The target is the uncharacterized protein YhcO from Escherichia coli O157:H7.

Target sequence: MNIYTFDFDEIESQEDFYRDFSQTFGLAKDKVRDLDSLWDVLMNDVLPLPLEIEFVHLGEKTRRRFGALILLFDEAEEELEGHLRFNVRH

Starting nanobody, numbered sequentially along the chain: EVQLVESGGGLVQPGGSLTLSCAASGSISNIRIMAWYRQAPGKKRELVAGITRGGKTEYMDSVKGRFTISRDNAKNSVYLQMNSLRAEDTAVYYCTAQVLPRGKVVTGTYWGQGTLVTVSS

Here is the predicted structure of the unmutated complex.
């Protein structure tokens, strides 16, 4: 299972995350542009499952800023029955 | 068509409590994430609390321990119990839901019209 790490010391906005996510998985420009389009990508066999998404350096203020993104990955892990794993590290 | 309707806002003194409610209705196949956002005058809209279908939650730091989000999946409803209210909690509170409408294959995020919470002496 490959682990894909996103460093929130380097990610300051949701747009930064979408850009980094798209680059990581070789996705076309603007395929992931908001929470709804990200969900579509996670569900539609676009990514090389099984895999793990890891957020690192997610401090309390950053966690608040990205709370909706965290919830989306938590929901996706549940929906995909663990074929996508999601972990948050400090 | 999918609609979210909030209720339970009002005027309350500091230290008081309110319960916000939100029901999703319309042609719905599934609801995933439900959440409460708030927006104070002149400020950006911010996530207050969110809950997955399976019950995992996230809270903003300033409300943790004071607010409790819950949901009733059978009623397509989400609730925010707000205790120990402070003046800084004054805002319009918006319900959101990530919904798969009936006959669609792509989810969308839907927003209610908002309910005002005022915390003042």
């Amino acid at each position: 299972m490959n682990i894909y790490t996103f460093d929130f010391d380097e990610i300051e906005s949701q747009e930064d995350f979408y850009r980094d996510f798209s680059q990581t998985f070789g996705l076309a420009k603007d395929k992931v542009r908001d929470l709804d389009s990200l969900w579509d990508v996670l569900m539609n066999d676009v990514l090389p499952l099984p895999l793990e998404i890891e957020f690192v350096h997610l401090g309390e203020k950053t966690r608040r800023r990205f709370g909706a993104l965290i919830l989306l990955f938590d929901e996706a892990e549940e929906e995909l029955e663990g074929h996508l794993r999601f972990n948050v590290r400090h | 068509e999918v609609q979210l309707v909030e209720s339970g806002g009002g005027l309350v003194q500091p230290g008081g409590s309110l319960t916000l409610s939100c029901a999703a209705s319309g042609s719905i196949s599934n609801i995933r994430i439900m959440a409460w956002y708030r927006q104070a005058p002149g400020k950006k809209r911010e996530l207050v609390a969110g809950i997955t279908r399976g019950g995992k939650t996230e809270y903003m730091d300033s409300v943790k321990g004071r607010f409790t989000i819950s949901r009733d999946n059978a009623k397509n409803s989400v609730y925010l119990q707000m205790n120990s209210l402070r003046a800084e909690d004054t805002a319009v509170y918006y319900c959101t839901a990530q919904v798969l409408p009936r006959g669609k294959v792509v989810t969308g995020t839907y927003w209610g019209q908002g309910t005002l919470v005022t915390v003042s002496s």

All structures and outcomes here are computed predictions rather than measurements, and real binding may differ.

## Round 1: R32L+I51K+E58K

R32L+I51K+E58K ranks about level with the starting design, which remains the baseline. In CDR1, Leu32 still rests against the target's Trp39 and Glu75 but loses the salt bridge to Glu79. In CDR2, Lys58 gives up a salt bridge to the target's Arg63 while keeping contact with Ile70 and Leu71, and position 51 stays peripheral. Gains elsewhere may offset the lost bridges.

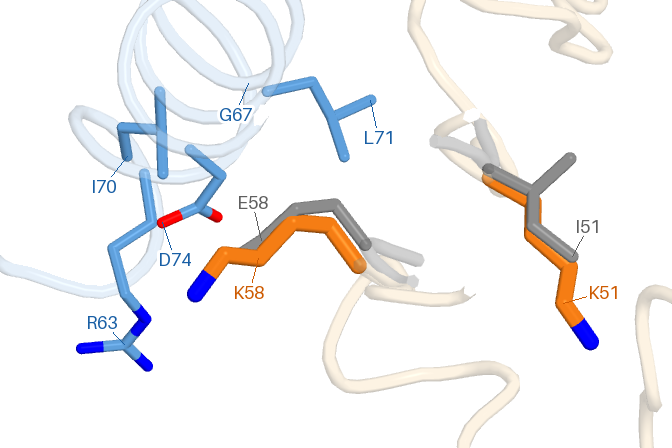
E58K and I51K near target Arg63, Ile70 and Leu71, with old side chains in gray, new ones in orange and target residues in blue. Only one of the repeated predictions is pictured each time, with dashes for its possible hydrogen bonds; the text counts only contacts that most of the models share.

## Round 2: I33K+I51M+T107H

I33K+I51M+T107H ranks worse and is dropped. The binder can no longer be placed reliably. Its Ile33 had nestled against the target's Leu71, Leu72 and Glu75, so a charge beside those leucines is a plausible cause, though the three substitutions cannot be separated.

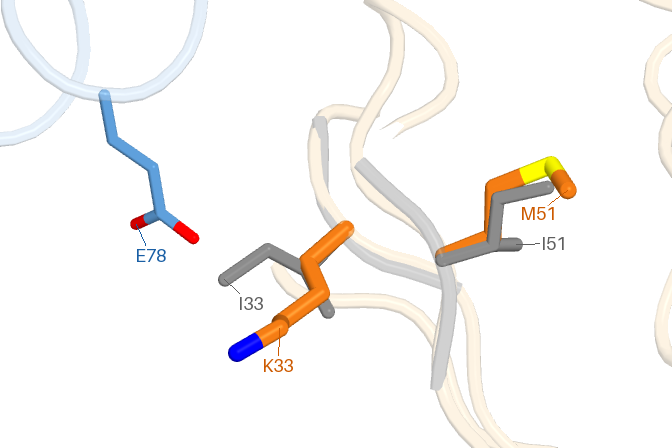
I33K and I51M with target Glu78, the old binder laid onto the new pose.

## Round 3: R32H+G54A

With R32H+G54A the modelled interface improves greatly, giving a new baseline. His32 trades arginine's salt bridge for packing against the target's Glu79, stays on Trp39 and gains a hydrogen bond to Glu75. In CDR2, Ala54 keeps its backbone hydrogen bond to target Glu78 and adds packing, as an extra methyl group can. Either substitution, or both, could be responsible.

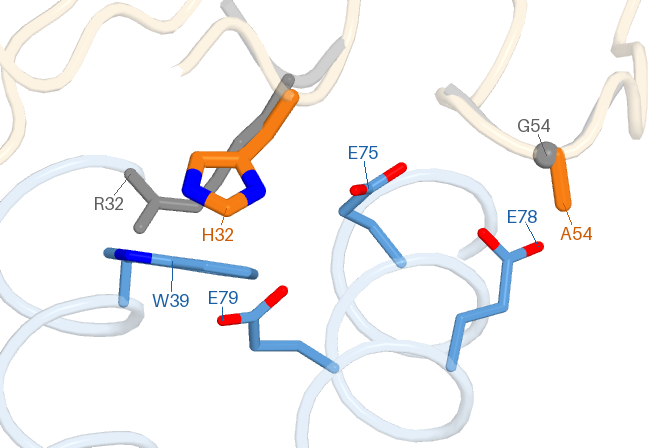
R32H and G54A with target Trp39, Glu75, Glu78 and Glu79.

## Round 4: H32K

H32K is predicted to diminish binding sharply, so histidine stays. Lysine forms a salt bridge with the target's Glu79 but loses the Trp39 contact and the Glu75 hydrogen bond. Here, charge pairing seems a poor exchange for a ring resting against tryptophan.

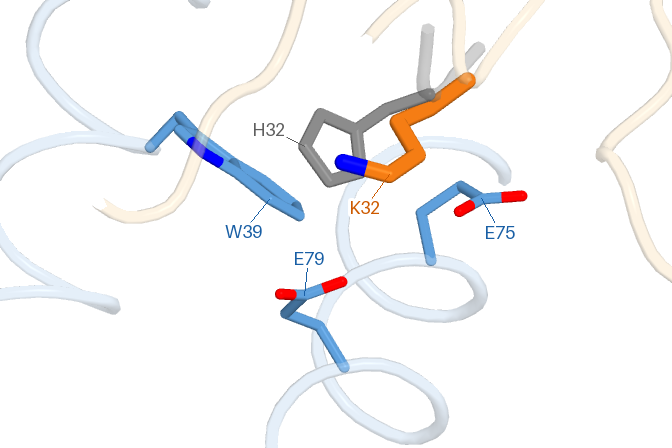
H32K with target Trp39, Glu75 and Glu79.

## Round 5: K56R+Q98M+V106S

K56R+Q98M+V106S leaves the ranking essentially unchanged and is not kept. Arg56 in CDR2 bridges to the target's Glu77 as well as Asp74. In CDR3, Met98 meets target Trp39 as glutamine did, and Ser106, like valine, only grazes target Asp40.

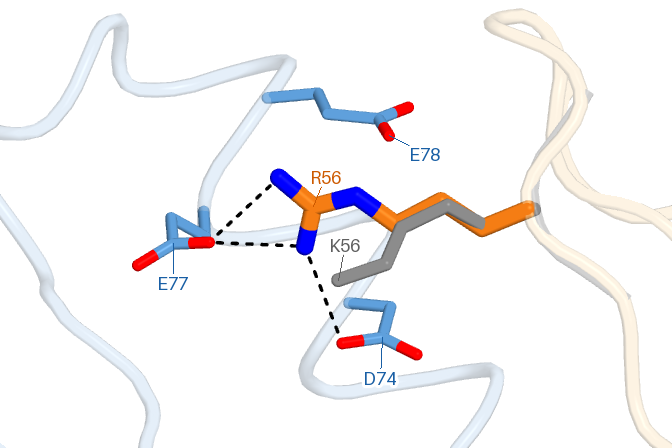
K56R with target Asp74, Glu77 and Glu78.

## Round 6: R53T+Q98M+T107V

R53T+Q98M+T107V ranks slightly better and becomes the baseline. The flexible, nonpolar Met98 now reaches the target's Leu35 as well as Trp39. Val107 adds packing against target Asp36 and a backbone hydrogen bond to Asp40, which the binder's Val106 now also touches.

Thr53 in CDR2 exchanges a salt bridge to target Glu79 for another hydrogen bond to Glu75, while the binder's His32 loses its own bond to that residue. Such trades may explain why the gain is small.

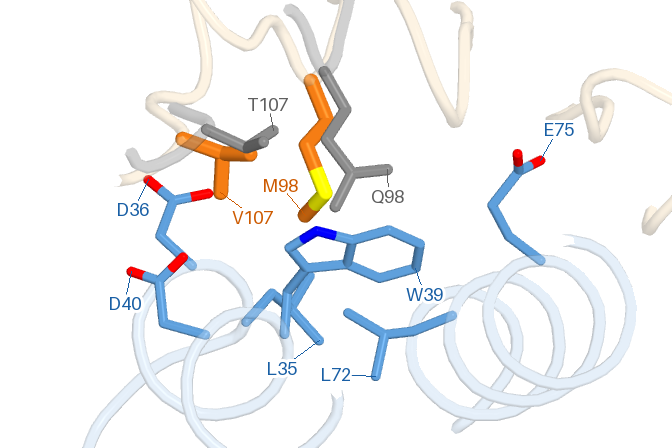
Q98M and T107V with target Leu35, Asp36, Trp39 and Asp40.

## Round 7: T53Y+V107Y

Under T53Y+V107Y the modelled interface deteriorates badly, and the baseline stands. Tyr53 keeps only the backbone bond to target Glu75. Tyr107 still touches the target's Trp39 but loses Asp36 and Asp40. The rings may be too bulky for one or both sites.

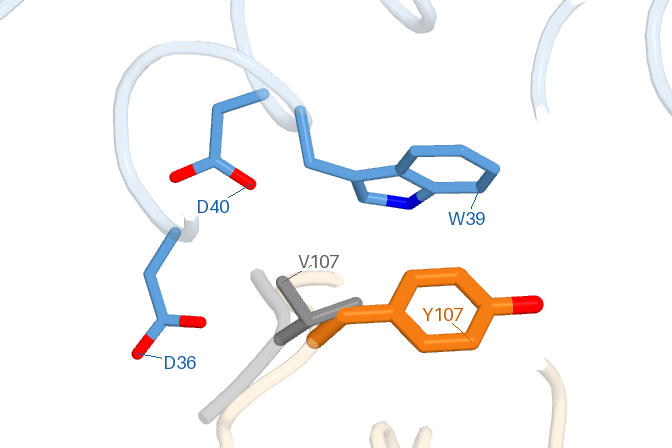
V107Y with target Asp36, Trp39 and Asp40.

## Round 8: V106S

V106S alone is predicted to boost binding and is carried forward. Valine merely leaned against the target's Asp40, whereas serine hydrogen-bonds to it, a hydroxyl being a natural partner for a carboxylate. This substitution brought no evident benefit in round 5, perhaps because position 106 was not yet close enough to Asp40.

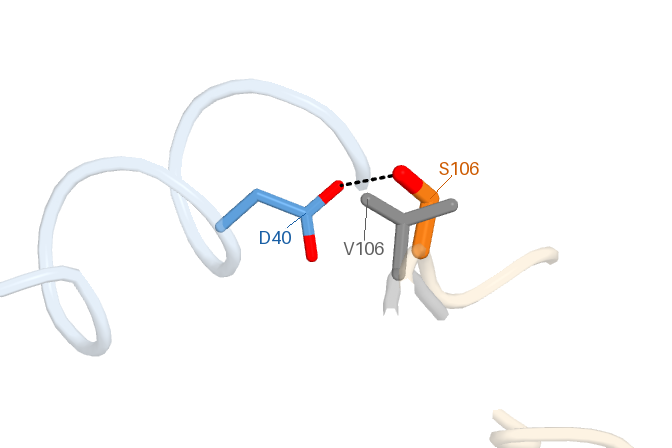
V106S with target Asp40.

## Round 9: H32K+G108S

H32K+G108S ranks on a par with the baseline and is set aside. Lys32 bridges to the target's Glu79 and this time keeps Trp39, while Ser108 in CDR3 hardly reaches target Asp36. The contrast with round 4 suggests that keeping the tryptophan contact matters more than which residue supplies it. By now, His32 also has no hydrogen bond to lose.

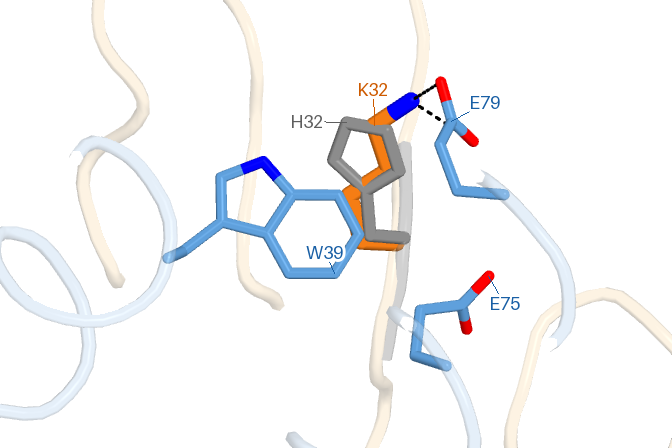
H32K with target Trp39, Glu75 and Glu79.

## Round 10: K56W+E58H

K56W+E58H ranks worse and is discarded. Trp56 abandons the target's Asp74, lysine's salt-bridge partner. His58 touches target Gly67 and Leu71 but loses Arg63 and Ile70. CDR2's hydrogen bonds to target Glu78 also disappear, so several losses may contribute.

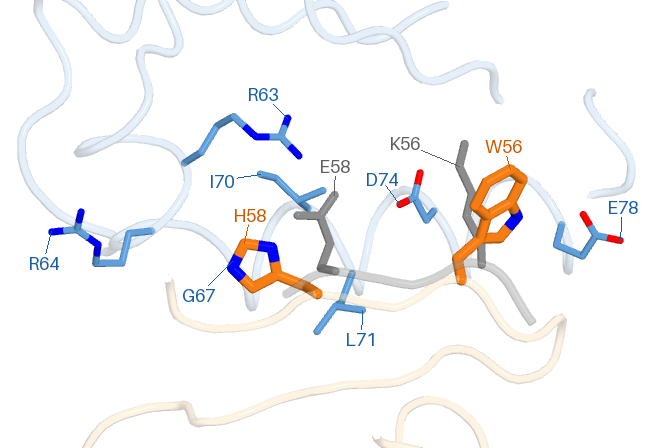
E58H and K56W with target Arg63, Gly67, Ile70, Leu71 and Asp74.

## Round 11: K56R+L100R

Predicted binding holds steady with K56R+L100R, and neither is adopted. Arg56 preserves the positive charge beside the target's Asp74 and adds a bridge to Glu77. Position 100 in CDR3 makes no consistent target contact as either leucine or arginine.

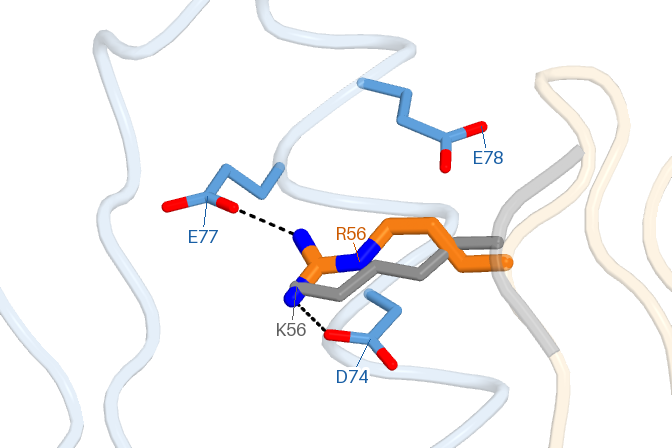
K56R with target Asp74, Glu77 and Glu78.

## Round 12: K56R

K56R by itself ranks about the same, so lysine remains. Arginine bridges to the target's Asp74, Glu77 and Glu78, but the binder's Thr52 and Ala54 lose their hydrogen bonds to Glu78. Extra salt bridges may bring little when other interactions give way.

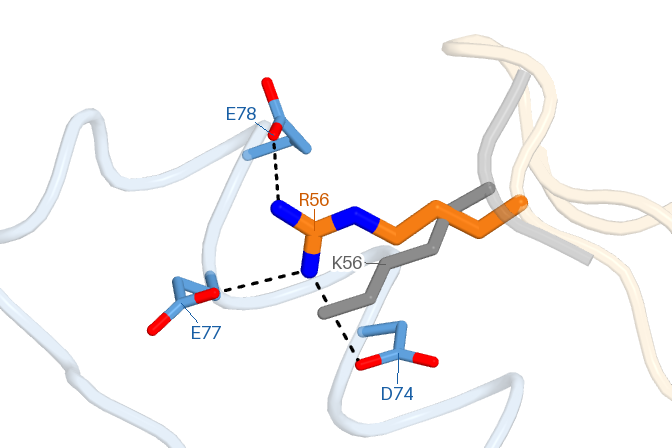
K56R with target Asp74, Glu77 and Glu78.

## Round 13: K56D

K56D is predicted to diminish binding severely and is rejected. No dependable pose emerges, so the new contacts are unknown. The likely cause is repulsion, since a negative charge replaces the positive partner of the target's Asp74 in an already acidic patch.

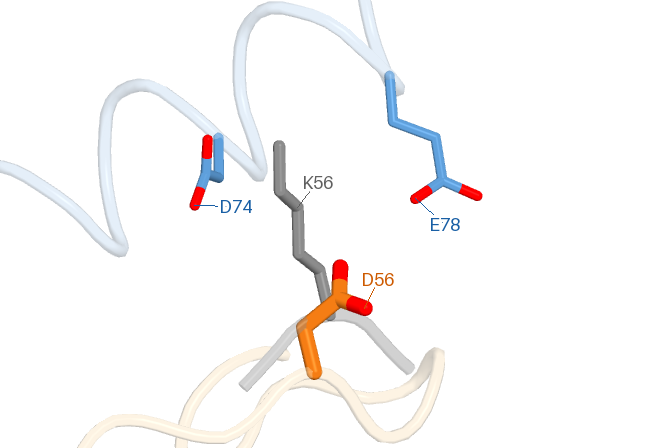
K56D with target Asp74 and Glu78.

## Round 14: E58V+M98F

E58V+M98F ranks far worse, leaving the baseline in place. The short Val58 retains target Leu71 but not Arg63 or Ile70. Phe98 keeps target Leu35 but swaps Trp39 for Leu72, and the binder's Ser106 and Val107 lose their hydrogen bonds to target Asp40. Either substitution could account for the decline.

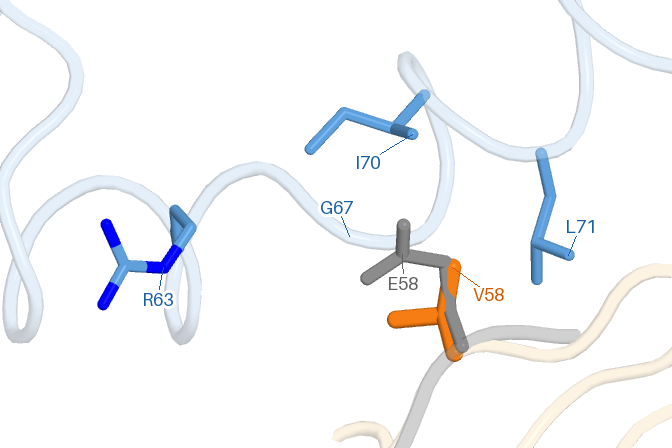
E58V with target Arg63, Gly67, Ile70 and Leu71.

## Round 15: I51M

I51M makes no appreciable difference to the ranking and is not retained. Both side chains only brush the target's Leu71, suggesting that position 51 contributes little directly.

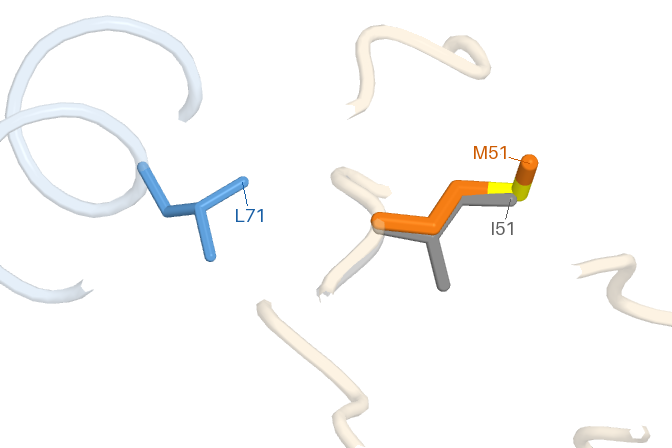
I51M with target Leu71.

## Round 16: V107H

With V107H the modelled interface deteriorates markedly, so valine stays. His107 scarcely reaches the target's Asp36 and loses Trp39 and Asp40. The disruption spreads: the binder's His32 and Met98 come off Trp39, and its Ser106 no longer bonds to Asp40. A compact residue at 107 appears to help seat these other contacts.

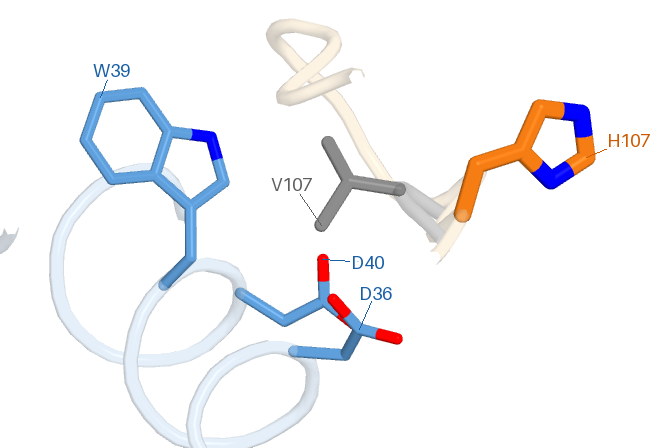
V107H with target Asp36, Trp39 and Asp40.

## Round 17: K56H+E58Y

K56H+E58Y ranks slightly worse and is left behind. His56 hydrogen-bonds to target Asp74, and Tyr58 to the backbone of target Arg63, each in place of a salt bridge. These bonds may partly compensate, although position 58 leaves the target's Ile70 and Leu71, and CDR2 loses its hydrogen bonds to target Glu78.

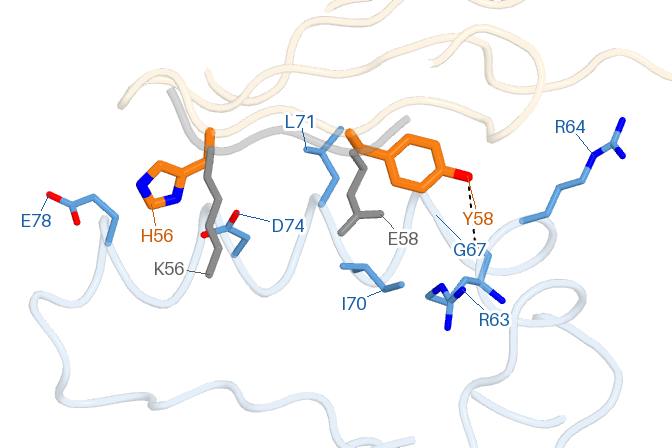
E58Y and K56H with target Arg63, Gly67, Ile70, Leu71 and Asp74.

## The final design

The best design is the round 8 baseline, R32H+R53T+G54A+Q98M+V106S+T107V. It ranks far better than the start, and its interface is confidently predicted.

Final sequence: EVQLVESGGGLVQPGGSLTLSCAASGSISNIHIMAWYRQAPGKKRELVAGITTAGKTEYMDSVKGRFTISRDNAKNSVYLQMNSLRAEDTAVYYCTAMVLPRGKVSVGTYWGQGTLVTVSS

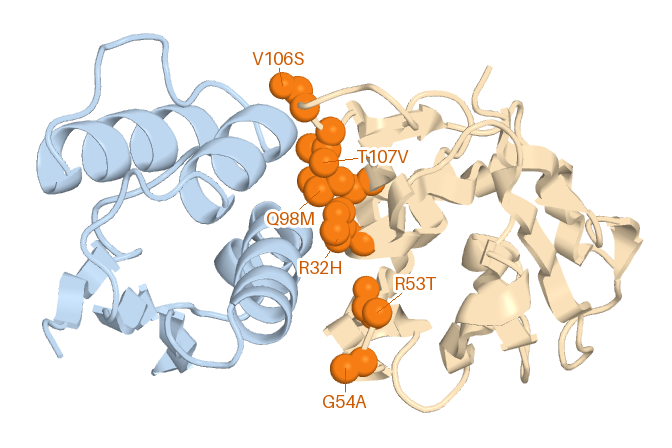
The final complex, with the target in pale blue, the binder in pale orange and side chains that differ from the start as orange spheres.

## What YhcO wants from a binder

Around the target's Leu35, Asp36, Trp39 and Asp40, the predictions favor close packing supported by hydrogen bonds. The binder's His32, flexible Met98 and compact Val107 gather around Trp39, while its small, polar Ser106 and Thr109 bond to Asp40 and Asp36, respectively.

Along the target's helical surface from Arg63 to Glu78, they favor keeping the binder's hydrophobic Ile33 against Leu71 and Leu72, with small residues at binder positions 52 to 54 hydrogen-bonding to Glu75 and Glu78. Binder position 56 does best with a positive charge, lysine or arginine, facing Asp74. Position 58 seems to suit a long, flexible side chain such as glutamate that reaches both Ile70 and Leu71 on the target, although it is never changed alone.

The predictions argue most directly against an acid at binder position 56, a bulky ring at 107 and changes at 32 that release target Trp39. A charge at 33 and aromatic residues at 53, 56, 58 or 98 also look unfavorable, though that evidence comes only from combined substitutions.